Client: I want to understand the surface this nanobody covers on its target, a WbuC cupin-fold metalloprotein domain from Bacteroidales, and what would improve the fit.
Target sequence: MKLDKQLFDLVAKLAAESPRLRMNYDLRDSEEEDGQRMLNVLLPGTKSAIHRHTDTSEVVVCIYGSAIERFYDDEGKETEMVVMTAGSKCPGVVVEQGRYHSLEATNETGVIFEAKAHKYHPIKTEDVLDK
Starting nanobody: QVQLQESGGGLVQAGGSLRLSCAVSGSTVSKYNVGWYRQAPGKQREFVASIAFFGSTYYRDSVKGRFTISRDNAKNTVYLQMNSLKPEDTAVYYCNAHDPALDVGPGRGEYWGQGTQVTVSS

Modelled complex:
Amino acid sequence: MKLDKQLFDLVAKLAAESPRLRMNYDLRDSEEEDGQRMLNVLLPGTKSAIHRHTDTSEVVVCIYGSAIERFYDDEGKETEMVVMTAGSKCPGVVVEQGRYHSLEATNETGVIFEAKAHKYHPIKTEDVLDK
Amino acid sequence: QVQLQESGGGLVQAGGSLRLSCAVSGSTVSKYNVGWYRQAPGKQREFVASIAFFGSTYYRDSVKGRFTISRDNAKNTVYLQMNSLKPEDTAVYYCNAHDPALDVGPGRGEYWGQGTQVTVSS
């Protein structure tokens, strides 16, 4: 299976129908696989809550368009902002274990590849910073 | 608390027009991605149109060119202008507001209105 524009456009159509304006595409062999590997297609208007993953780090690489990772201290103050652009000097980031961050789209569709040693679990209330 | 109130539905002849309103109370509409969804009897709820918090718009293919979504920040309201209405547009129309700051997973940070009926007669 190719990770190509035809796939990205299919997933983007599903993203447009979601209130979240984004859609994951699971690349694992099964849901039983403990590691996480997926595409995340982000339409303009996509933004996540500020949250952390306390179990393992996460690798995020933009493979089409661009996307933004923002990092925060424990009080919710932004400490770093990274624009990840496919084919640029900085296409991706590593989100260290326990680091507060958020993901958001730019004004264009972005496609990111996400990998994590442990699969996604529902984020606990204590791991979300309220605004 | 955030509440959504739909209005503007009714009975209209095919080829006619209606404007639906989604009035937001308890918060500022520009913080949300706001969308319209519809459900006909015996069918699943389906996406119609949405406007992102910074202004981008999205449409279901079958309504593109006939429906226009817009936002009036001064009135704290999102509108759906529906032109060239067809009997197949008959449904209850629901407004959804999605708060990105509360989105930790699907269905999180969402508010729904009670719906407004649109009936298009031939």
């Amino acid at each position: 299976m190719k990770l190509d524009k035809q796939l990205f456009d299919l997933v983007a159509k599903l993203a447009a129908e979601s209130p979240r304006l984004r859609m994951n595409y699971d690349l694992r062999d099964s849901e039983e696989e403990d590691g996480q590997r997926m595409l995340n297609v982000l339409l303009p208007g996509t933004k996540s809550a500020i949250h952390r993953h306390t179990d393992t780090s996460e690798v995020v690489v933009c493979i089409y368009g661009s996307a933004i990772e923002r990092f925060y201290d424990d009080e919710g103050k932004e400490t770093e902002m990274v624009v990840m652009t496919a084919g640029s000097k900085c296409p991706g980031v590593v989100v260290e274990q326990g680091r507060y961050h958020s993901l958001e789209a730019t004004n264009e569709t972005g496609v990111i590849f996400e990998a994590k040693a442990h699969k996604y679990h529902p984020i606990k209330t204590e791991d979300v910073l309220d605004k | 608390q955030v509440q959504l109130q739909e209005s503007g539905g009714g009975l209209v002849q095919a080829g006619g027009s209606l404007r639906l309103s989604c009035a937001v109370s308890g918060s500022t509409v520009s913080k949300y991605n706001v969308g319209w969804y519809r459900q006909a009897p015996g069918k699943q709820r389906e996406f119609v149109a949405s406007i992102a918090f910074f202004g981008s718009t999205y449409y279901r293919d079958s309504v593109k060119g006939r429906f226009t979504i817009s936002r009036d920040n001064a009135k704290n309201t999102v509108y759906l202008q529906m032109n060239s209405l067809k009997p197949e547009d008959t449904a209850v129309y629901y407004c959804n507001a999605h708060d990105p700051a509360l989105d930790v997973g699907p269905g999180r940070g969402e508010y729904w209105g009670q719906g407004t009926q649109v009936t298009v007669s031939s």
What does the binder rest on?

Consultant: Mostly a loop of the target, Ser18 to Leu21, with the end of the neighbouring helix (Lys13, Ala16, Glu17) and a second stretch from Leu43 to Ala49. Nothing here has been measured: the structures and the outcomes alike are computed. Numbers run sequentially along each chain. In the starting model, the binder's CDR1 and CDR2 sit over target Leu21, Pro44 and Gly45. Its long CDR3 crosses target Pro19 and Lys47 and places Asp103 against two target arginines, Arg20 and Arg22. At the edge, binder Asp61 pairs with target Lys13.

Client: Start in CDR2. Suppose p.Ser56Lys were present. Would this design become a poorer binder of the target?

Consultant: No, it is predicted to be about as good as before, so the working design stays as it was. Ser56 only grazes target Pro44, while Lys56 lies against it more fully. In exchange, binder Tyr58 gives up its contact with target Ala16. The gain and the loss may roughly cancel.

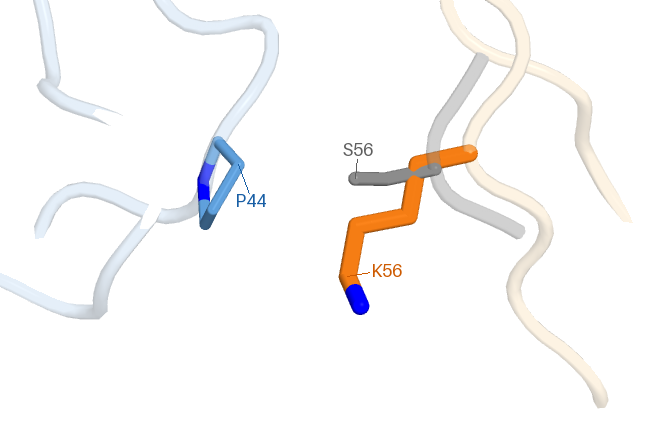
Close-up of p.Ser56Lys beside target Pro44, with the old side chain gray, the new one orange and the target blue. These views use one predicted model apiece and draw its polar contacts as dashes; the text follows the consensus of the predictions, so the two can differ.

Client: If we swap in p.Ser50Thr, also in CDR2, does the binder hold onto the target any differently?

Consultant: Yes, it is predicted to hold on better, and this becomes the working design. The visible change is small: Ser50 lightly touches target Ala16 and Leu21, and Thr50 lightly touches only Leu21. Threonine's extra methyl group may suit that greasy neighbour, but the contacts alone don't account for the gain.

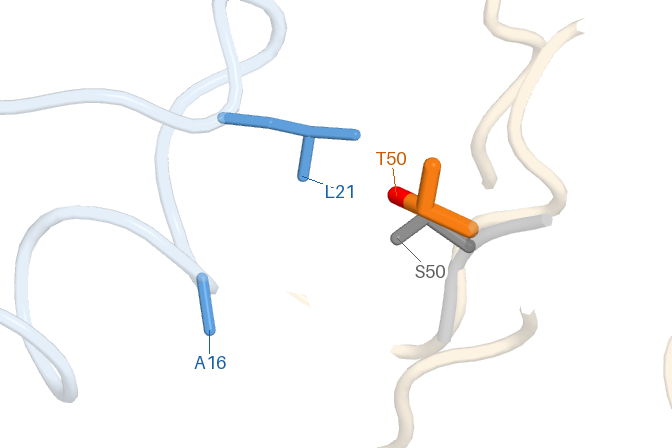
Close-up of p.Ser50Thr near target Ala16 and Leu21.

Client: Now CDR1. Choose one label for p.Asn33Leu: beneficial, detrimental or neutral.

Consultant: Detrimental, and by a large margin in the prediction. The working design is unchanged. The Asn33 side chain hydrogen-bonds to the backbone of target Gly45. With Leu33, the model finds no placement it can trust, so there are no new contacts to read. A likely reason is that leucine's side chain is nonpolar and cannot make that bond.

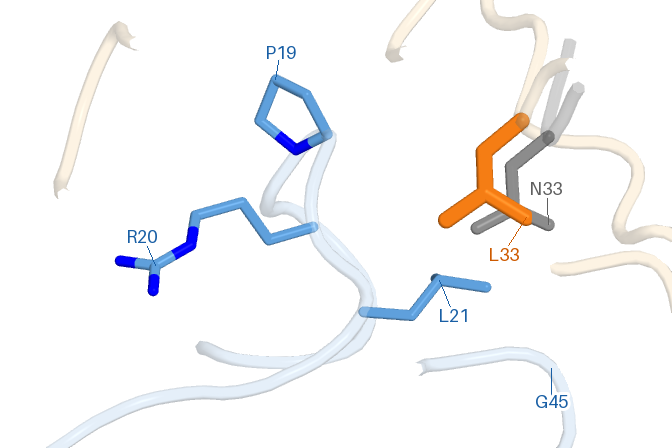
Close-up of p.Asn33Leu with target Pro19, Arg20, Leu21 and Gly45.

Client: Back to CDR2. Suppose p.Phe53Ile were present. Would the design become a poorer binder?

Consultant: No, a better one, by prediction, and it is carried forward. The contacts would not have suggested it. Phe53 packs on target Gly45, whereas Ile53 has no lasting contact with the target. Its neighbour, binder Phe54, also lets go of target Pro44 and Gly45. The model shows contacts lost and none gained, so the reason stays open.

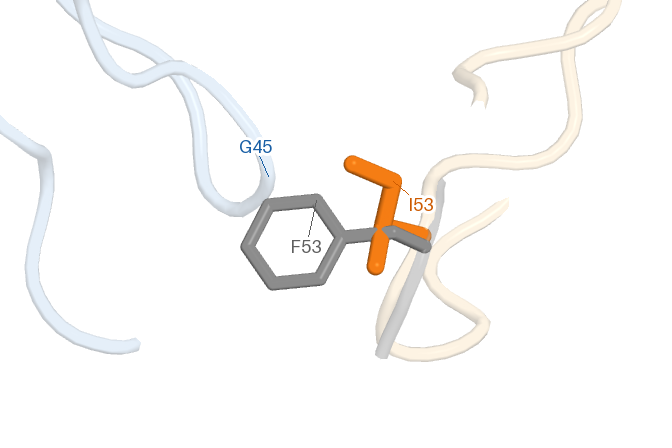
Close-up of p.Phe53Ile near target Gly45.

Client: Next, three CDR3 changes together: p.Asp103Glu/p.Gly105Ser/p.Arg108Tyr. Does the binder hold on any differently with these swapped in?

Consultant: Yes, it is predicted to lose hold badly, and the working design stays. Asp103 forms salt bridges with target Arg20 and Arg22, and its backbone bonds to that of target Ala49. Gly105 and Arg108 make only light contacts, Gly105 with target Arg20 and Tyr120, Arg108 with target Ile123. The variant has no reliable placement. Glutamate keeps the negative charge but is longer, which may disturb the pairing, though the three swaps can't be separated.

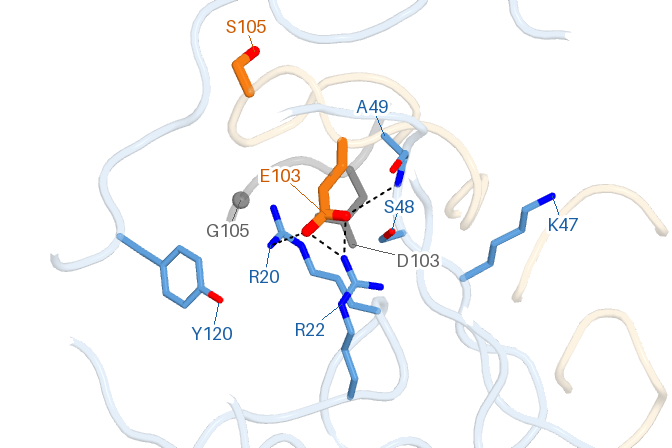
Close-up of p.Asp103Glu/p.Gly105Ser with target Arg20, Arg22, Lys47, Ser48, Ala49 and Tyr120.

Client: Choose one label for p.Pro100Ile, earlier in CDR3: beneficial, detrimental or neutral.

Consultant: Detrimental, again a large predicted drop, so it is not kept. Pro100 packs on target Lys47 and shares a backbone-to-backbone hydrogen bond with target Ala49. With Ile100 the model settles on no dependable pose. Isoleucine is also nonpolar, so the contacts show what is at stake here but not why this swap fails.

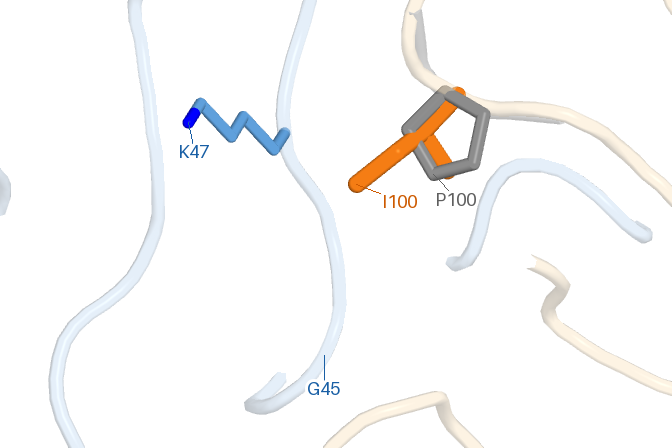
Close-up of p.Pro100Ile with target Gly45 and Lys47.

Client: Return to CDR1. Suppose p.Asn33Gln were present, keeping the amide on a longer side chain. Would the design become a poorer binder?

Consultant: Yes, a poorer one, by prediction, and the working design stands. Yet the contacts look sound: Gln33 still packs on target Leu21, and its side chain bonds to the backbone of target Gly45. They don't explain the loss. The extra length may carry a cost, and an amide alone does not seem to be enough.

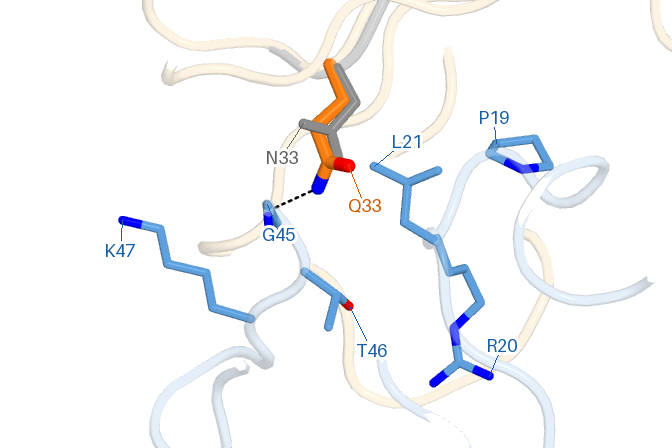
Close-up of p.Asn33Gln with target Pro19, Arg20, Leu21, Gly45, Thr46 and Lys47.

Client: If we swap in p.Gly105Ile in CDR3, does the binder hold on any differently?

Consultant: Yes, it is predicted to lose hold by a wide margin, and it is set aside. Ile105 does find a greasy partner in target Val128, where Gly105 only brushed target Arg20 and Tyr120. Elsewhere, binder Asp103 loses its salt bridge with target Arg20 and its backbone bond with Ala49, and binder His98 loses its bond to the backbone of target Pro19. The new packing probably doesn't repay those polar losses.

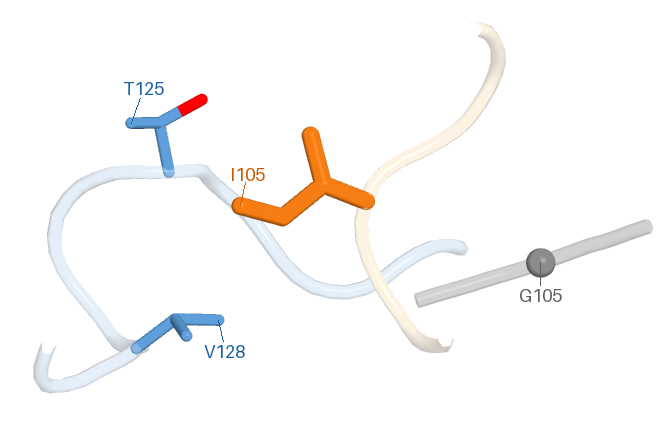
Close-up of p.Gly105Ile, the old binder laid onto the new pose, with target Thr125 and Val128.

Client: Choose one label for p.Asp103Tyr: beneficial, detrimental or neutral.

Consultant: Detrimental, with a large predicted loss, so the working design stays. Asp103 is the residue paired with target Arg20 and Arg22. Tyrosine carries no negative charge to offer them, which probably matters here. The model gives no trustworthy pose for Tyr103.

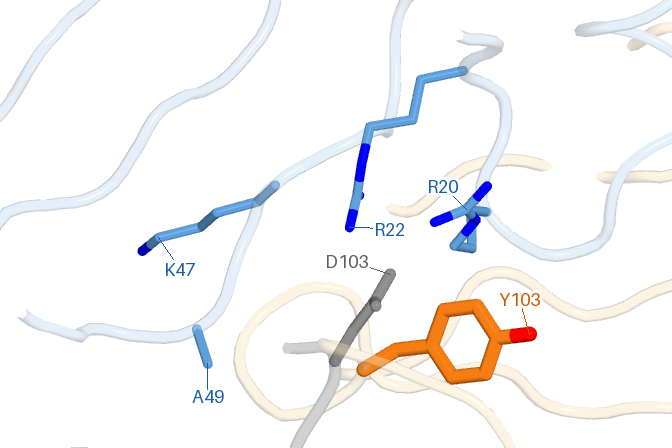
Close-up of p.Asp103Tyr with target Arg20, Arg22, Lys47 and Ala49.

Client: Suppose p.Tyr58Asp/p.Gly105Tyr/p.Arg108Glu were present, one swap in CDR2 and two in CDR3. A poorer binder?

Consultant: Yes, a far poorer one, by prediction, and nothing is carried forward. Tyr58 packs on target Ala16, Leu21 and Leu43, and its side chain bonds to the backbone of target Pro44. Aspartate is small and charged, a poor match for that greasy pocket. That may contribute, but the swaps came together and the variant has no reliable pose.

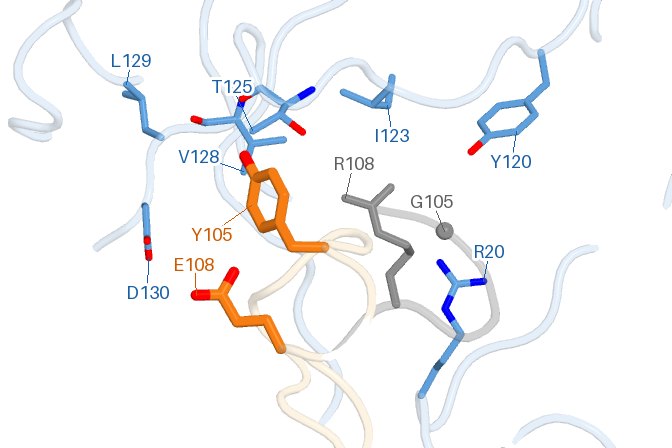
Close-up of p.Gly105Tyr/p.Arg108Glu, the variant laid onto the earlier design's pose, with target Arg20, Tyr120, Ile123, Thr125, Val128, Leu129 and Asp130.

Client: If we swap in p.Thr50Ser/p.His98Phe/p.Ala101Phe, does the binder hold on any differently?

Consultant: Yes, it is predicted to lose much of its hold, and the working design stays. Phe98 still packs on target Pro19 and Arg20 but can't replace the histidine side chain's bond to the Pro19 backbone. Phe101 gains packing on target Lys47, while Ser50 makes only light contact. Binder Asp103 also loses its backbone bond with target Ala49. The missing polar contacts are a plausible cause, though no single swap can be blamed.

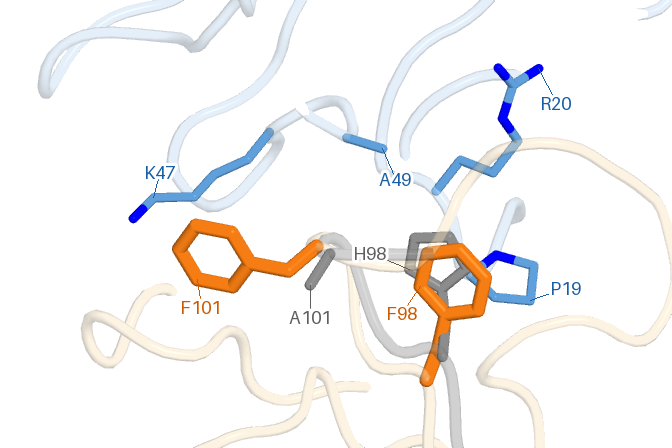
Close-up of p.His98Phe/p.Ala101Phe with target Pro19, Arg20, Lys47 and Ala49.

Client: Choose one label for p.Ser56Lys/p.Asn96Thr/p.Gly105Trp: beneficial, detrimental or neutral.

Consultant: Beneficial, by prediction, and this becomes the working design. Trp105 now packs on target Ile123, an aromatic face on a greasy one, which may help. Binder Leu102 reaches target Asp130, and the Asp103 backbone bonds to target Arg22. On the other side, Thr96 drops the contact Asn96 had with target Pro19, and Lys56 only grazes Pro44. Ser56Lys alone was neutral earlier, but nothing separates the other two.

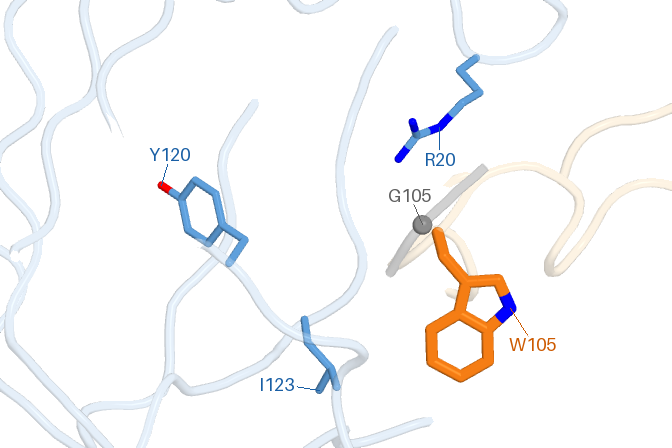
Close-up of p.Gly105Trp with target Arg20, Tyr120 and Ile123.

Client: Suppose p.Tyr58Gln/p.Val104Pro/p.Arg108Lys were present. Would the design become a poorer binder?

Consultant: Yes, a much poorer one, by prediction, so it is dropped. In the working design, Val104 packs on target Ala49, His51 and Val128, and Arg108 forms a salt bridge with target Asp130. Tyr58 still fills its greasy pocket, where glutamine would lose the aromatic ring. Any of the three could be responsible, and no dependable pose exists to help decide.

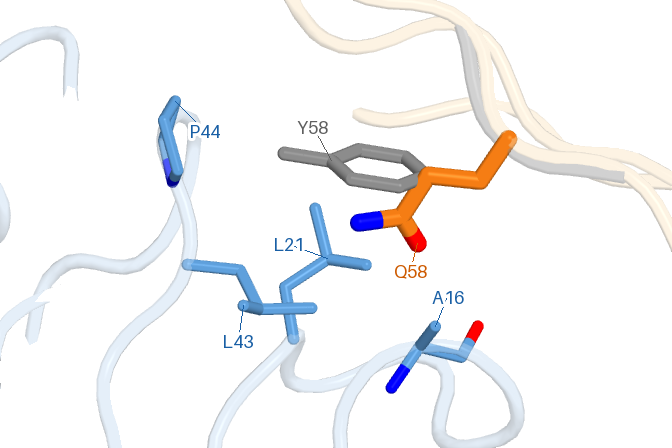
Close-up of p.Tyr58Gln, the variant laid onto the earlier design's pose, with target Ala16, Leu21, Leu43 and Pro44.

Client: If we swap in p.Asn33Gly/p.Ala52Pro/p.Trp105Tyr, one in each CDR, does the binder hold on any differently?

Consultant: Yes, it is predicted to lose hold severely, and the working design stays. The whole binder shifts on the target. Gly33 has no side chain to bond to the Gly45 backbone, Pro52 touches nothing steadily, and Tyr105 leaves target Ile123 to graze target Asn24. The salt bridge between binder Asp61 and target Lys13 goes too. Losing the Asn33 side chain may be part of it, but the swaps are not separated.

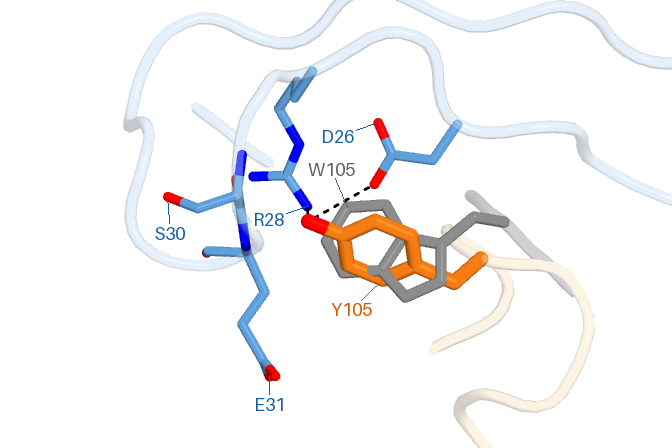
Close-up of p.Trp105Tyr, the old binder laid onto the new pose, with target Asp26, Arg28, Ser30 and Glu31.

Client: Choose one label for p.Arg108Leu, near the end of CDR3: beneficial, detrimental or neutral.

Consultant: Detrimental, by a large predicted margin, so Arg108 stays. Arg108 pairs with target Asp130, and uncharged Leu108 has no steady contact. That lost charge pair is the likely reason. Nearby, binder Leu102 also leaves Asp130, and Trp105 moves from target Ile123 to Tyr120 and His121.

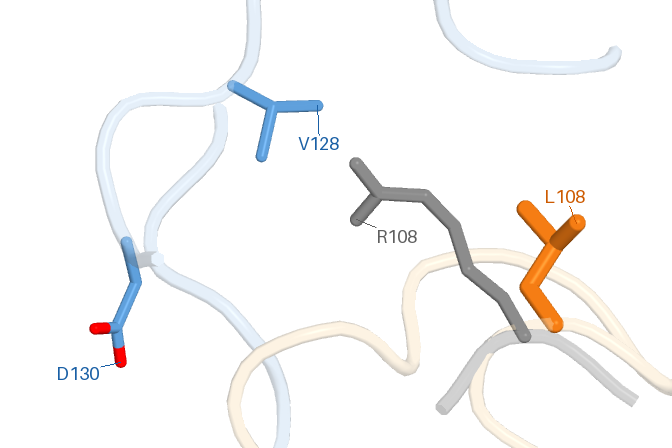
Close-up of p.Arg108Leu with target Val128 and Asp130.

Client: Suppose p.Asp103Tyr were present again, now in this newer working design. Still a poorer binder?

Consultant: Yes, far poorer, by prediction, and the working design holds. Asp103 has the same two salt bridges as before, plus the backbone bond to target Arg22. Tyr103 again yields no trustworthy pose. The likely reason is unchanged: no negative charge for the arginines.

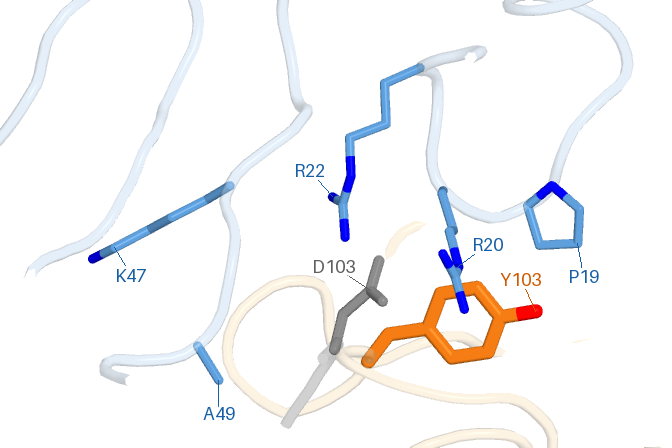
Close-up of p.Asp103Tyr in the newer design, with target Pro19, Arg20, Arg22, Lys47 and Ala49.

Client: If we swap in p.Tyr58Phe/p.Pro106Gly/p.Arg108Lys, does the binder hold on any differently?

Consultant: Yes, it is predicted to lose hold heavily, and it is not kept. Phe58 still packs on target Leu21 and Leu43, but without the hydroxyl it loses the bond to the Pro44 backbone. Gly106 loses Pro106's packing on target Arg20. Lys108 keeps the positive charge yet makes no steady contact with Asp130. The share of each swap is unknown.

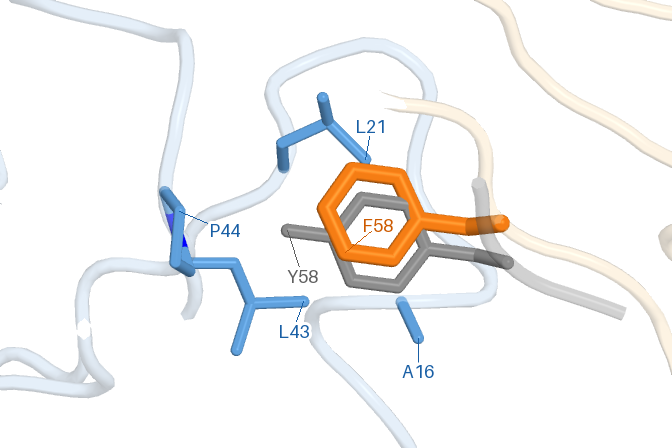
Close-up of p.Tyr58Phe with target Ala16, Leu21, Leu43 and Pro44.

Client: Which design comes out best overall?

Consultant: The one that took on p.Ser56Lys/p.Asn96Thr/p.Gly105Trp, on top of the earlier p.Ser50Thr and p.Phe53Ile. It is predicted to bind far better than the start.
Best design: QVQLQESGGGLVQAGGSLRLSCAVSGSTVSKYNVGWYRQAPGKQREFVATIAIFGKTYYRDSVKGRFTISRDNAKNTVYLQMNSLKPEDTAVYYCTAHDPALDVWPGRGEYWGQGTQVTVSS

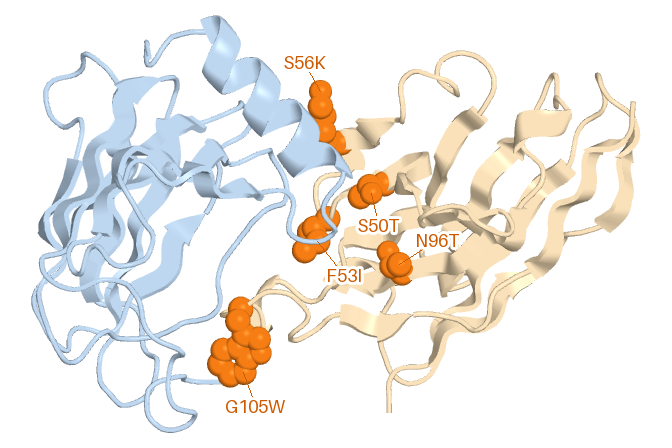
The whole final complex, target pale blue and binder pale orange, with the side chains that differ from the start as orange spheres.

Client: So what does this target want from a binder?

Consultant: The predictions favor a negative charge at binder position 103, facing target Arg20 and Arg22. Aspartate is the safe choice: tyrosine fails twice on its own, and glutamate fails in company. At 108 they favor arginine, opposite target Asp130. Leucine alone is costly there, and lysine fares badly only alongside other swaps. At 33 they favor asparagine, since leucine and even glutamine do worse. Keep proline at 100.

Tyrosine at 58 suits the pocket of target Ala16, Leu21 and Leu43 while bonding to the Pro44 backbone. Every replacement tried there sits in a losing group, so that lesson is less certain, as is the case for keeping histidine at 98. At 105, tryptophan appears in the best design but isoleucine alone does poorly, so bulk by itself is no recipe. In CDR2, threonine at 50 and isoleucine at 53 are favored, although the contacts don't say why. Above all, avoid trading the polar and charged contacts of CDR3 for extra greasy surface.